# Side-chain changes at a nanobody interface

The target was an ABM domain-containing protein from Actinomycetes.

Target sequence: MARCFQSVGLTPAEHRDDFVRAARKTGRESVANEPGSYRFEVIADETDPDLFYLNEVYADLDAFNTHADGPYFSAFFAEASAYAEGPKWLMRGTLVGDGVA

Starting nanobody sequence: EVQLVESGGGLVQPGGSLRLSCAASGFPFIYSTNSWVRQAPGKGLEWIGRIDGEGNTKYNPSLKSLVTISRDNSKNTLYLQMNSLRAEDTATYYCARGYLSDEDYEDELAGLDYWGQGTTVTVSS

Folding the sequences together gives this model.
């Protein structure tokens, strides 16, 4: 069953572009190169410019754990942890019905 | 790079209390279930308990009344509070990281992939 993760973090204004660049790069590389990584989307909050959400979908929990230990996420976290706060979970779940392939 | 660094060990008198800390870095703290494990001199590893990223705990039943595990996600730090310490609590105490899992472990030690160096607690007069 495909697993879904939504999280939120705070990024100071002076690092907003840095965060978006790094998170989007990680998303592209993870989806392209990690077979079990289906989606990694960066979402800006509608009203608070410091809030960003990540929407992530994986084949299963093992695929999430592989992504979390992988080179793309590790590089992103190493950069973002210097200035961003979080992540905090908003939702963790399982897609009901047919999963994303 | 994943790192786990324990601190707070030392000499304490019987009946005393001690709080150990484990500073985690190199990974998002909420992505793991973290355990405390101890090893008394000449003995095997004894799992103390674990806490997940949302604060849910599970304890070794034989130690549950003596220990409390907590976490401060803002500091990426895991804590072990120990009360009413006895000589048999003399041990090296480790913090260790485990992957997220949907199931209870049959062997709580088998799921731990990164370990700290340990901090030594001696309970003696």
């Amino acid at each position: 069953m495909a697993r879904c993760f939504q999280s939120v973090g705070l990024t100071p204004a002076e690092h907003r572009d840095d965060f978006v660049r790094a998170a989007r790069k990680t998303g592209r590389e993870s989806v392209a190169n990690e077979p079990g990584s289906y989606r990694f989307e960066v979402i800006a909050d509608e009203t608070d410019p410091d809030l960003f959400y990540l929407n992530e979908v994986y084949a299963d929990l093992d695929a999430f754990n592989t992504h979390a230990d992988g080179p793309y996420f590790s590089a992103f976290f190493a950069e973002a942890s210097a200035y961003a706060e979080g992540p905090k979970w908003l939702m963790r779940g399982t897609l009901v019905g047919d999963g994303v392939a | 790079e994943v790192q786990l660094v324990e601190s707070g060990g030392g000499l304490v008198q019987p009946g005393g209390s001690l709080r150990l800390s484990c500073a985690a870095s190199g990974f998002p703290f909420i992505y793991s279930t973290n355990s405390w494990v101890r090893q008394a001199p000449g003995k095997g590893l004894e799992w103390i308990g674990r806490i997940d990223g949302e604060g849910n705990t599970k304890y070794n039943p034989s130690l549950k009344s003596l220990v409390t595990i907590s976490r401060d996600n803002s500091k990426n730090t895991l804590y072990l509070q120990m009360n009413s310490l006895r000589a048999e609590d003399t041990a090296t105490y480790y913090c260790a990281r485990g992957y997220l899992s949907d199931e209870d472990y049959e062997d709580e030690l088998a799921g731990l992939d990164y370990w700290g160096q340990g901090t030594t607690v001696t309970v003696s007069s």

All structures and effects described here were computed by a structure prediction model, not measured.

## Contacts across the binding loops

The first candidate, P28L/Y99N, underperformed the starting design in silico. Binder Pro28 in CDR1 had rested against target Phe73, Phe77 and Pro87, while Tyr99 in CDR3 had lain along target Asn65 and hydrogen-bonded to Asp69. The variant could not be placed reliably, and neither change could be blamed separately.

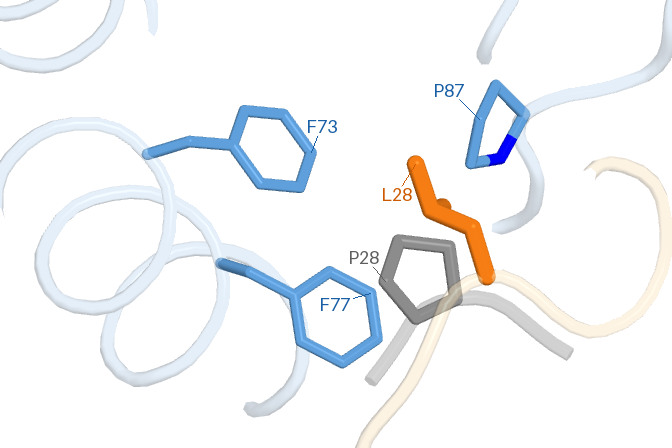
P28L beside target Phe73, Phe77 and Pro87, with the old side chain gray, the new one orange and target residues blue. Only one of the repeated predictions is pictured each time, with dashes for its possible hydrogen bonds; the description keeps to bonds found in a majority of the models.

P28L/S101L was predicted to impair binding. Binder Ser101 in CDR3 had only grazed target Leu61, and the model settled on no dependable arrangement for the variant. The shared P28L change suggested that a compact, rigid proline suited the target's aromatic patch better than leucine, although it was never tested alone.

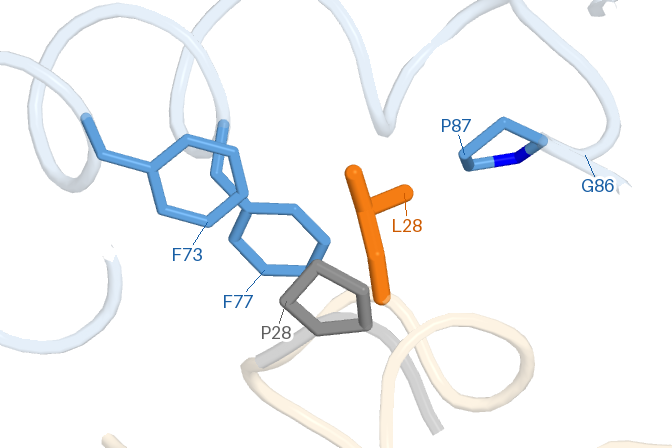
P28L with target Phe73, Phe77, Gly86 and Pro87.

I30L/L100F was predicted to be neutral and was not retained. In CDR1, Leu30 kept isoleucine's contact with target Lys88 but lost Pro87 and Trp89. In CDR3, Phe100 added packing against target Phe5 and Asn65 but lacked leucine's backbone hydrogen bond to Asn65. Binder Tyr31 also exchanged target Ala68 and Phe73 for Ser7 and a backbone bond with Trp89, so gains and losses may have cancelled.

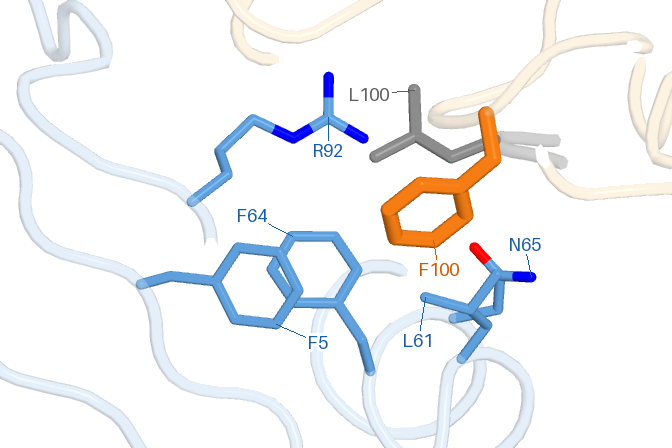
L100F among target Phe5, Leu61, Phe64, Asn65 and Arg92.

With E54D/S101Y, the modelled interaction was essentially unchanged, and the starting design remained the incumbent. The shorter Asp54 in CDR2 preserved the salt bridge to target Arg92 but no longer reached Trp89. Tyr101, like serine, merely brushed target Leu61, so its ring added little packing.

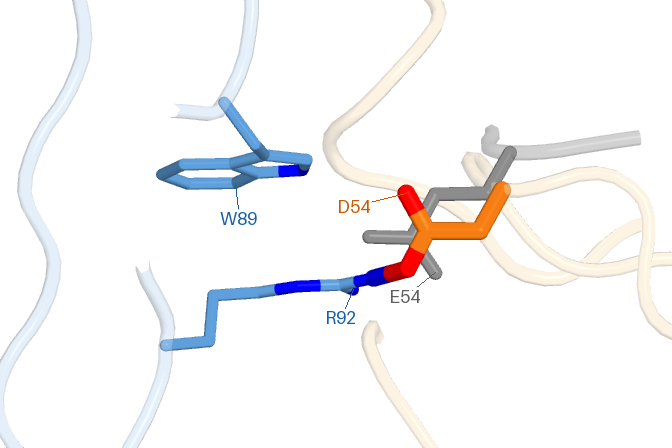
E54D near target Trp89 and Arg92.

R97H was predicted to destabilize the complex. Binder Arg97 in CDR3 had formed a salt bridge with target Asp69, and the variant had no reliable placement. Histidine, being shorter and mostly uncharged, probably could not replace that pairing.

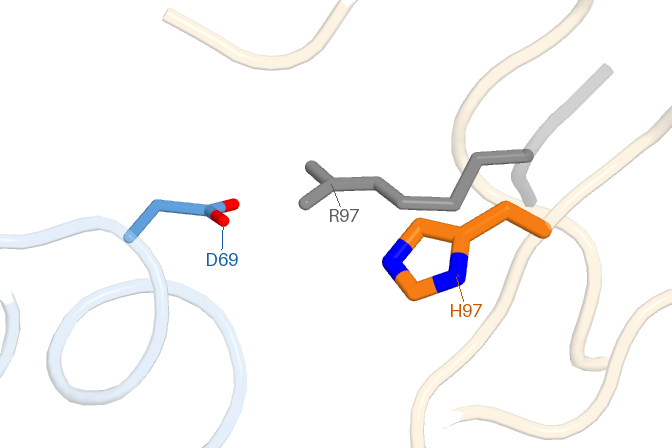
R97H and target Asp69.

F29T/S32Y outperformed the incumbent in silico by a wide margin and replaced it. Neither CDR1 position had made steady contact before, and Thr29 still made none. Tyr32, however, lay against target Ala68 and hydrogen-bonded to the backbone of Ala68 and Asp69. Binder Tyr31 also gained a hydrogen bond to target Glu56, and binder Glu54 gained packing against Arg92. Tyrosine's longer reach offered the likeliest explanation, though an effect of Thr29 on loop shape could not be excluded.

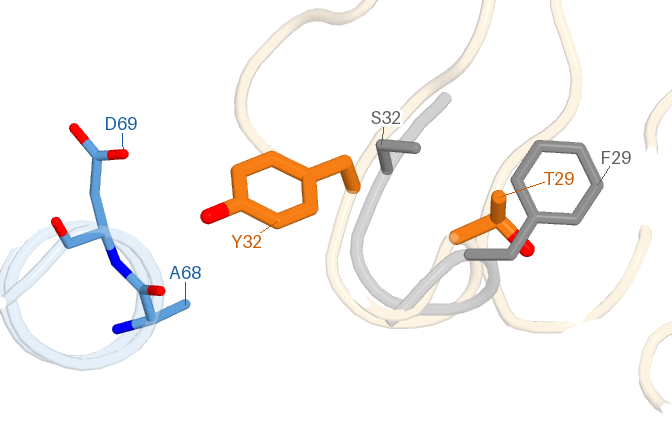
F29T/S32Y with target Ala68 and Asp69.

## CDR3 and the target's acidic helix

S101G weakened the modelled interaction relative to this new incumbent. Marginal contact with target Leu61 persisted, but neighbouring binder Asp102 lost its salt bridge to target Arg3. Glycine allows more backbone freedom and may have loosened the loop.

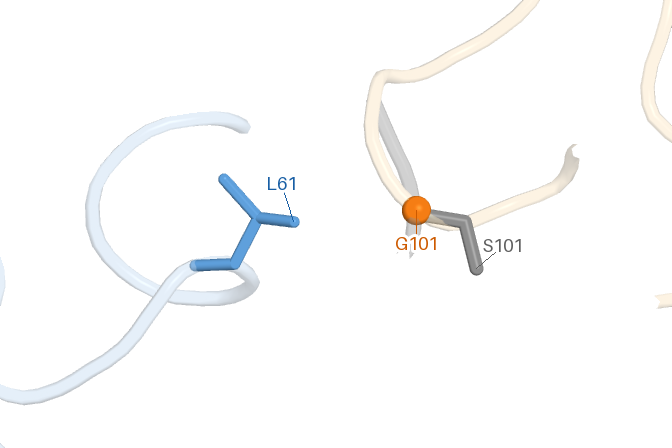
S101G beside target Leu61.

L100V/S101G was predicted to be strongly deleterious. Binder Leu100 had nestled against target Leu61 and Phe64, with a backbone hydrogen bond to Asn65, whereas the variant yielded no trustworthy complex. The penalty exceeded that of S101G alone, suggesting that valine was poorly tolerated next to glycine.

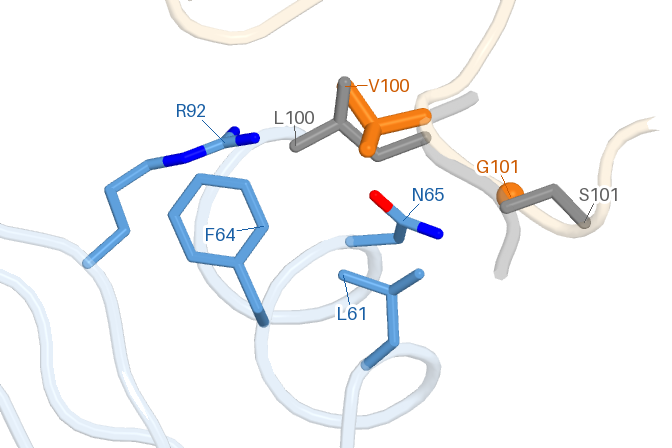
L100V/S101G with target Leu61, Phe64, Asn65 and Arg92.

Y99R was predicted to improve binding and was carried forward. Arg99 retained tyrosine's packing against target Asn65 and replaced the hydrogen bond to Asp69 with salt bridges to Asp62 and Asp69. A long, positively charged side chain appeared to complement this acidic helical surface better than a neutral ring.

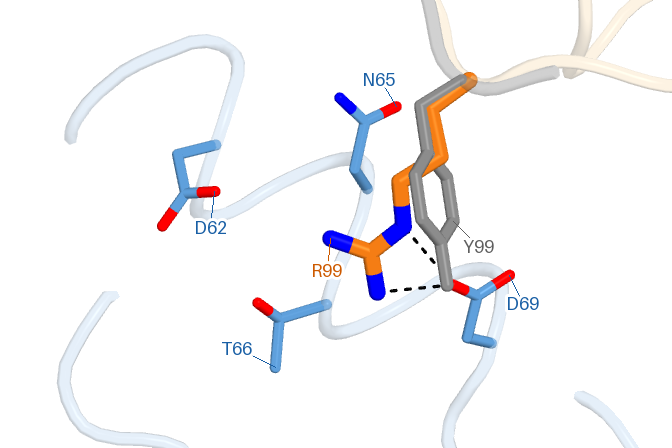
Y99R alongside target Asp62, Asn65, Thr66 and Asp69.

The candidate E54W/R97Y underperformed in silico. Trp54 spread across target Phe5, Trp89 and Arg92 but gave up glutamate's salt bridge to Arg92, while Tyr97 lost the bridge to Asp69 and found no steady partner. Consistent with R97H, losing Arg97 may have outweighed the added packing.

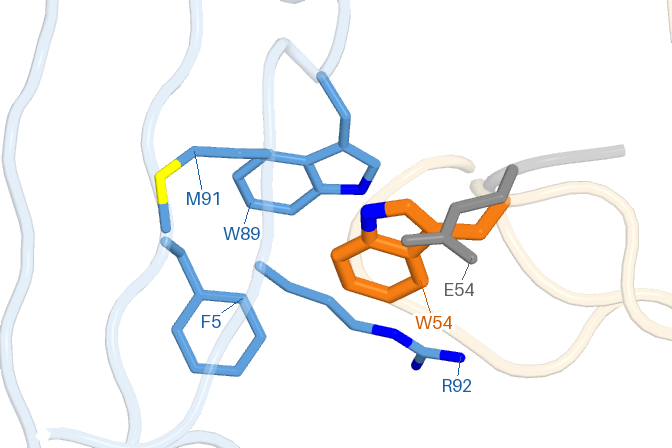
E54W among target Phe5, Trp89, Met91 and Arg92.

Under R99S/L100G, the modelled interaction became much weaker. The changes removed both the charge that had paired with target Asp62 and Asp69 and the hydrophobic side chain that had covered Leu61 and Phe64. No reliable structure emerged, and either loss could have contributed.

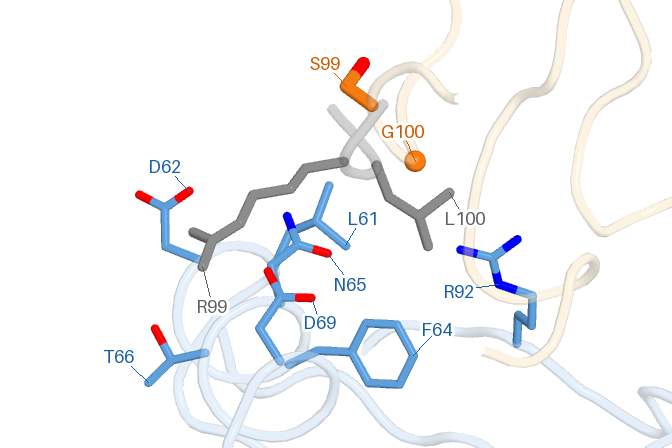
R99S/L100G with target Leu61, Asp62, Phe64, Asn65, Thr66, Asp69 and Arg92.

## CDR1 and the target's aromatic patch

P28I/Y32S was predicted to destabilize the complex severely. In the incumbent, Pro28 had met target Phe73, Phe77 and Pro87, and Tyr32 had hydrogen-bonded to Asp69 and the Ala68 backbone. The variant's position was uncertain. The result fitted a role for both binder residues without separating them.

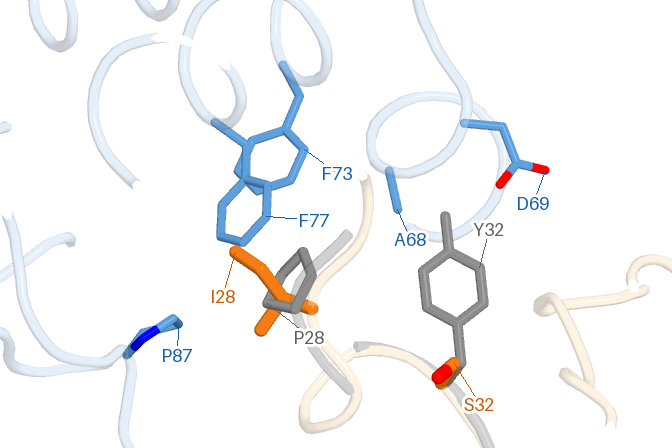
P28I/Y32S superimposed on the earlier design's pose, with target Ala68, Asp69, Phe73, Phe77 and Pro87.

Y31L/L100T greatly underperformed the incumbent in silico. Binder Tyr31 had sat among target Phe64, Phe73 and Trp89 while hydrogen-bonding to Glu56. Leucine offered neither ring nor hydroxyl, and threonine brought a polar group to a position facing target Leu61 and Phe64. Both were plausible liabilities, but no dependable model was available to distinguish them.

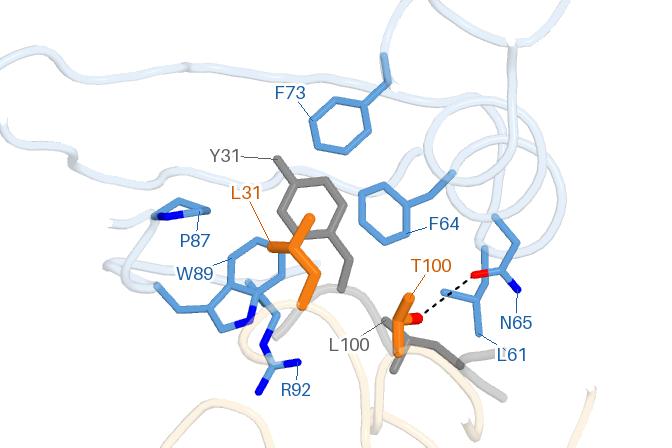
Y31L/L100T with target Leu61, Phe64, Asn65, Phe73, Pro87, Trp89 and Arg92.

F27M/R99Y was predicted to impair binding markedly. Binder residue 27 in CDR1 only skimmed target Phe77 in either form, while Tyr99 traded the salt bridges to Asp62 and Asp69 for a hydrogen bond to Asp69. Loss of charge probably contributed, but the contacts did not reveal whether Met27 added to the penalty.

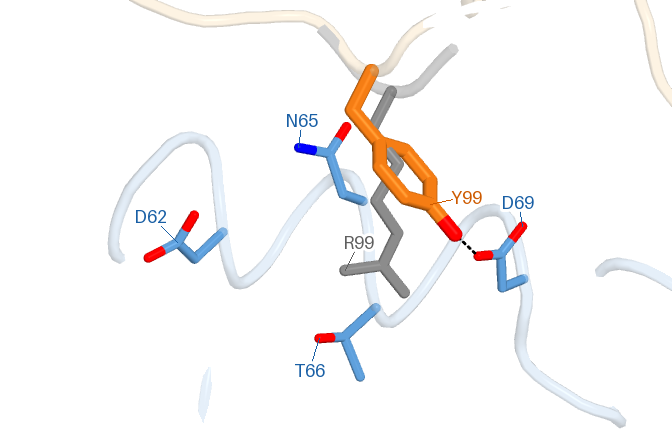
R99Y near target Asp62, Asn65, Thr66 and Asp69.

## The strand edge and the adjoining helix

E54T/L100V strengthened the modelled interaction and became the incumbent. Thr54 stayed against target Arg92 without a salt bridge, and Val100 reproduced leucine's contacts with Leu61, Phe64 and Asn65. Binder Tyr31 gained packing against target Glu56 and Ala68, as did Tyr32 against Ala68. The smaller side chains may together have let CDR1 settle closer. Valine was thus acceptable here, where Ser101 was intact.

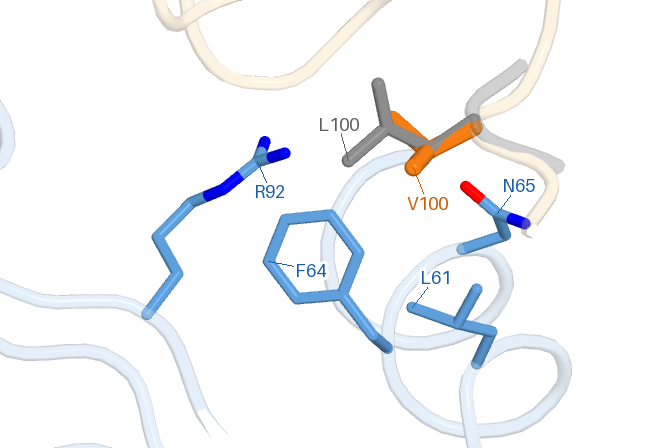
L100V among target Leu61, Phe64, Asn65 and Arg92.

T54E/S101G was predicted to be highly deleterious. Glu54 touched target Arg92, as threonine had, without recovering the salt bridge. Binder Tyr31 lost its packing against target Glu56, Tyr32 its bond to the Asp69 backbone, and Asp102 its bridge to Arg3. These scattered losses suggested a wider disturbance of the fit.

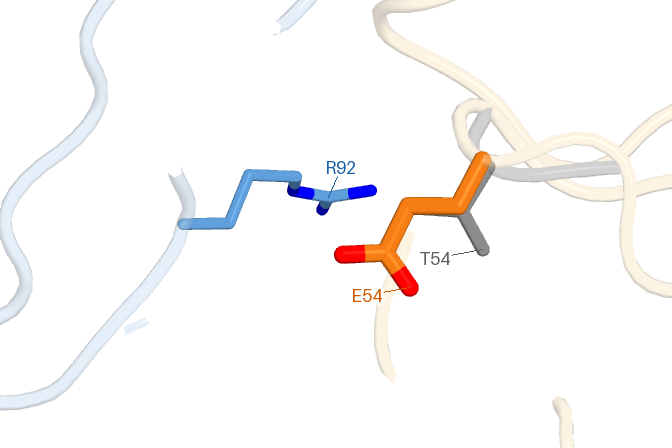
T54E beside target Arg92.

With Y32S/T54E, the modelled interaction weakened sharply. Ser32 kept none of tyrosine's contacts with target Ala68 and Asp69, and binder Tyr31 again lost packing against Glu56. Although Glu54 regained its salt bridge to target Arg92 and binder Arg99 bonded to the Asp62 backbone, these gains apparently did not compensate.

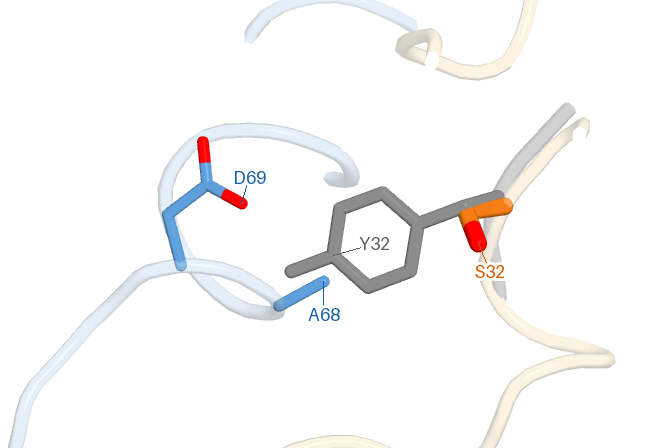
Y32S with target Ala68 and Asp69.

R99Y alone was predicted to destabilize the complex. Tyr99 lay against target Asn65 and Asp69 and hydrogen-bonded to the latter, but lacked arginine's salt bridge to Asp69 and its bond to the Asn65 backbone. This mirrored Y99R and supported a preference for positive charge.

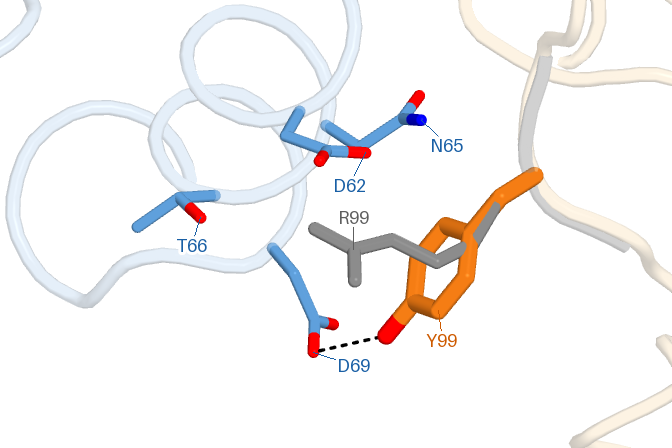
R99Y alongside target Asp62, Asn65, Thr66 and Asp69.

S101G, applied to the same incumbent, underperformed in silico. Both serine and glycine scarcely met target Leu61, and this time the bridge from binder Asp102 to target Arg3 survived. The contacts therefore did not explain the result, although greater loop flexibility would fit every glycine variant at this position.

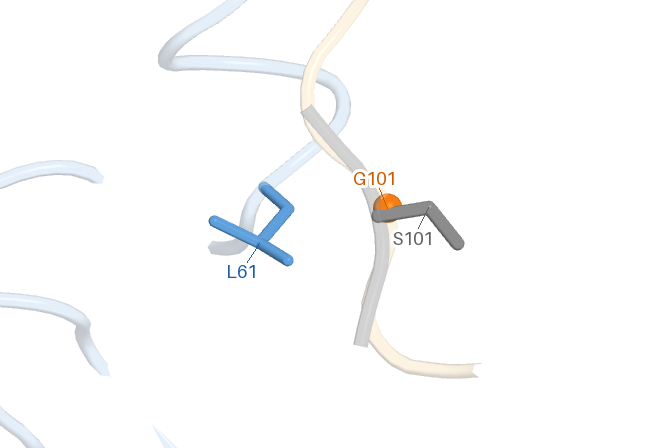
S101G and target Leu61.

## What the target favored

The best design overall arose from the E54T/L100V candidate and carried F29T/S32Y/E54T/Y99R/L100V. It far outperformed the starting nanobody in silico, although its interface was predicted with only moderate confidence.

Final nanobody sequence: EVQLVESGGGLVQPGGSLRLSCAASGFPTIYYTNSWVRQAPGKGLEWIGRIDGTGNTKYNPSLKSLVTISRDNSKNTLYLQMNSLRAEDTATYYCARGRVSDEDYEDELAGLDYWGQGTTVTVSS

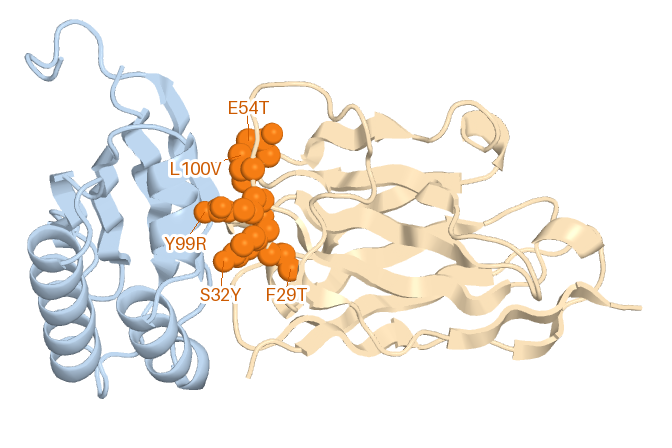
The final complex, with the target pale blue, the binder pale orange and side chains differing from the start as orange spheres.

In CDR1, the predictions favored compact, nonpolar Pro28 against target Phe73, Phe77 and Pro87, and an aliphatic residue at position 30 near target Lys88. They also favored hydroxyl-bearing rings, with Tyr31 linking the target's aromatic residues to Glu56 and Tyr32 reaching Ala68 and Asp69. These preferences were all inferred from paired changes.

In CDR3, single changes supported arginine at positions 97 and 99, facing target Asp69, and serine over glycine at 101. Position 100 appeared to need a hydrophobic side chain against target Leu61 and Phe64, with leucine, phenylalanine and valine each accommodated in some context. In CDR2, threonine at position 54 sufficed beside target Arg92, where a salt bridge seemed dispensable.

The predictions argued against removing either arginine, replacing Pro28 or the CDR1 tyrosines, putting a polar residue at 100, or introducing glycine at 100 or 101. Candidates with extra aromatic bulk at 54, 100 or 101 showed no net computed gain.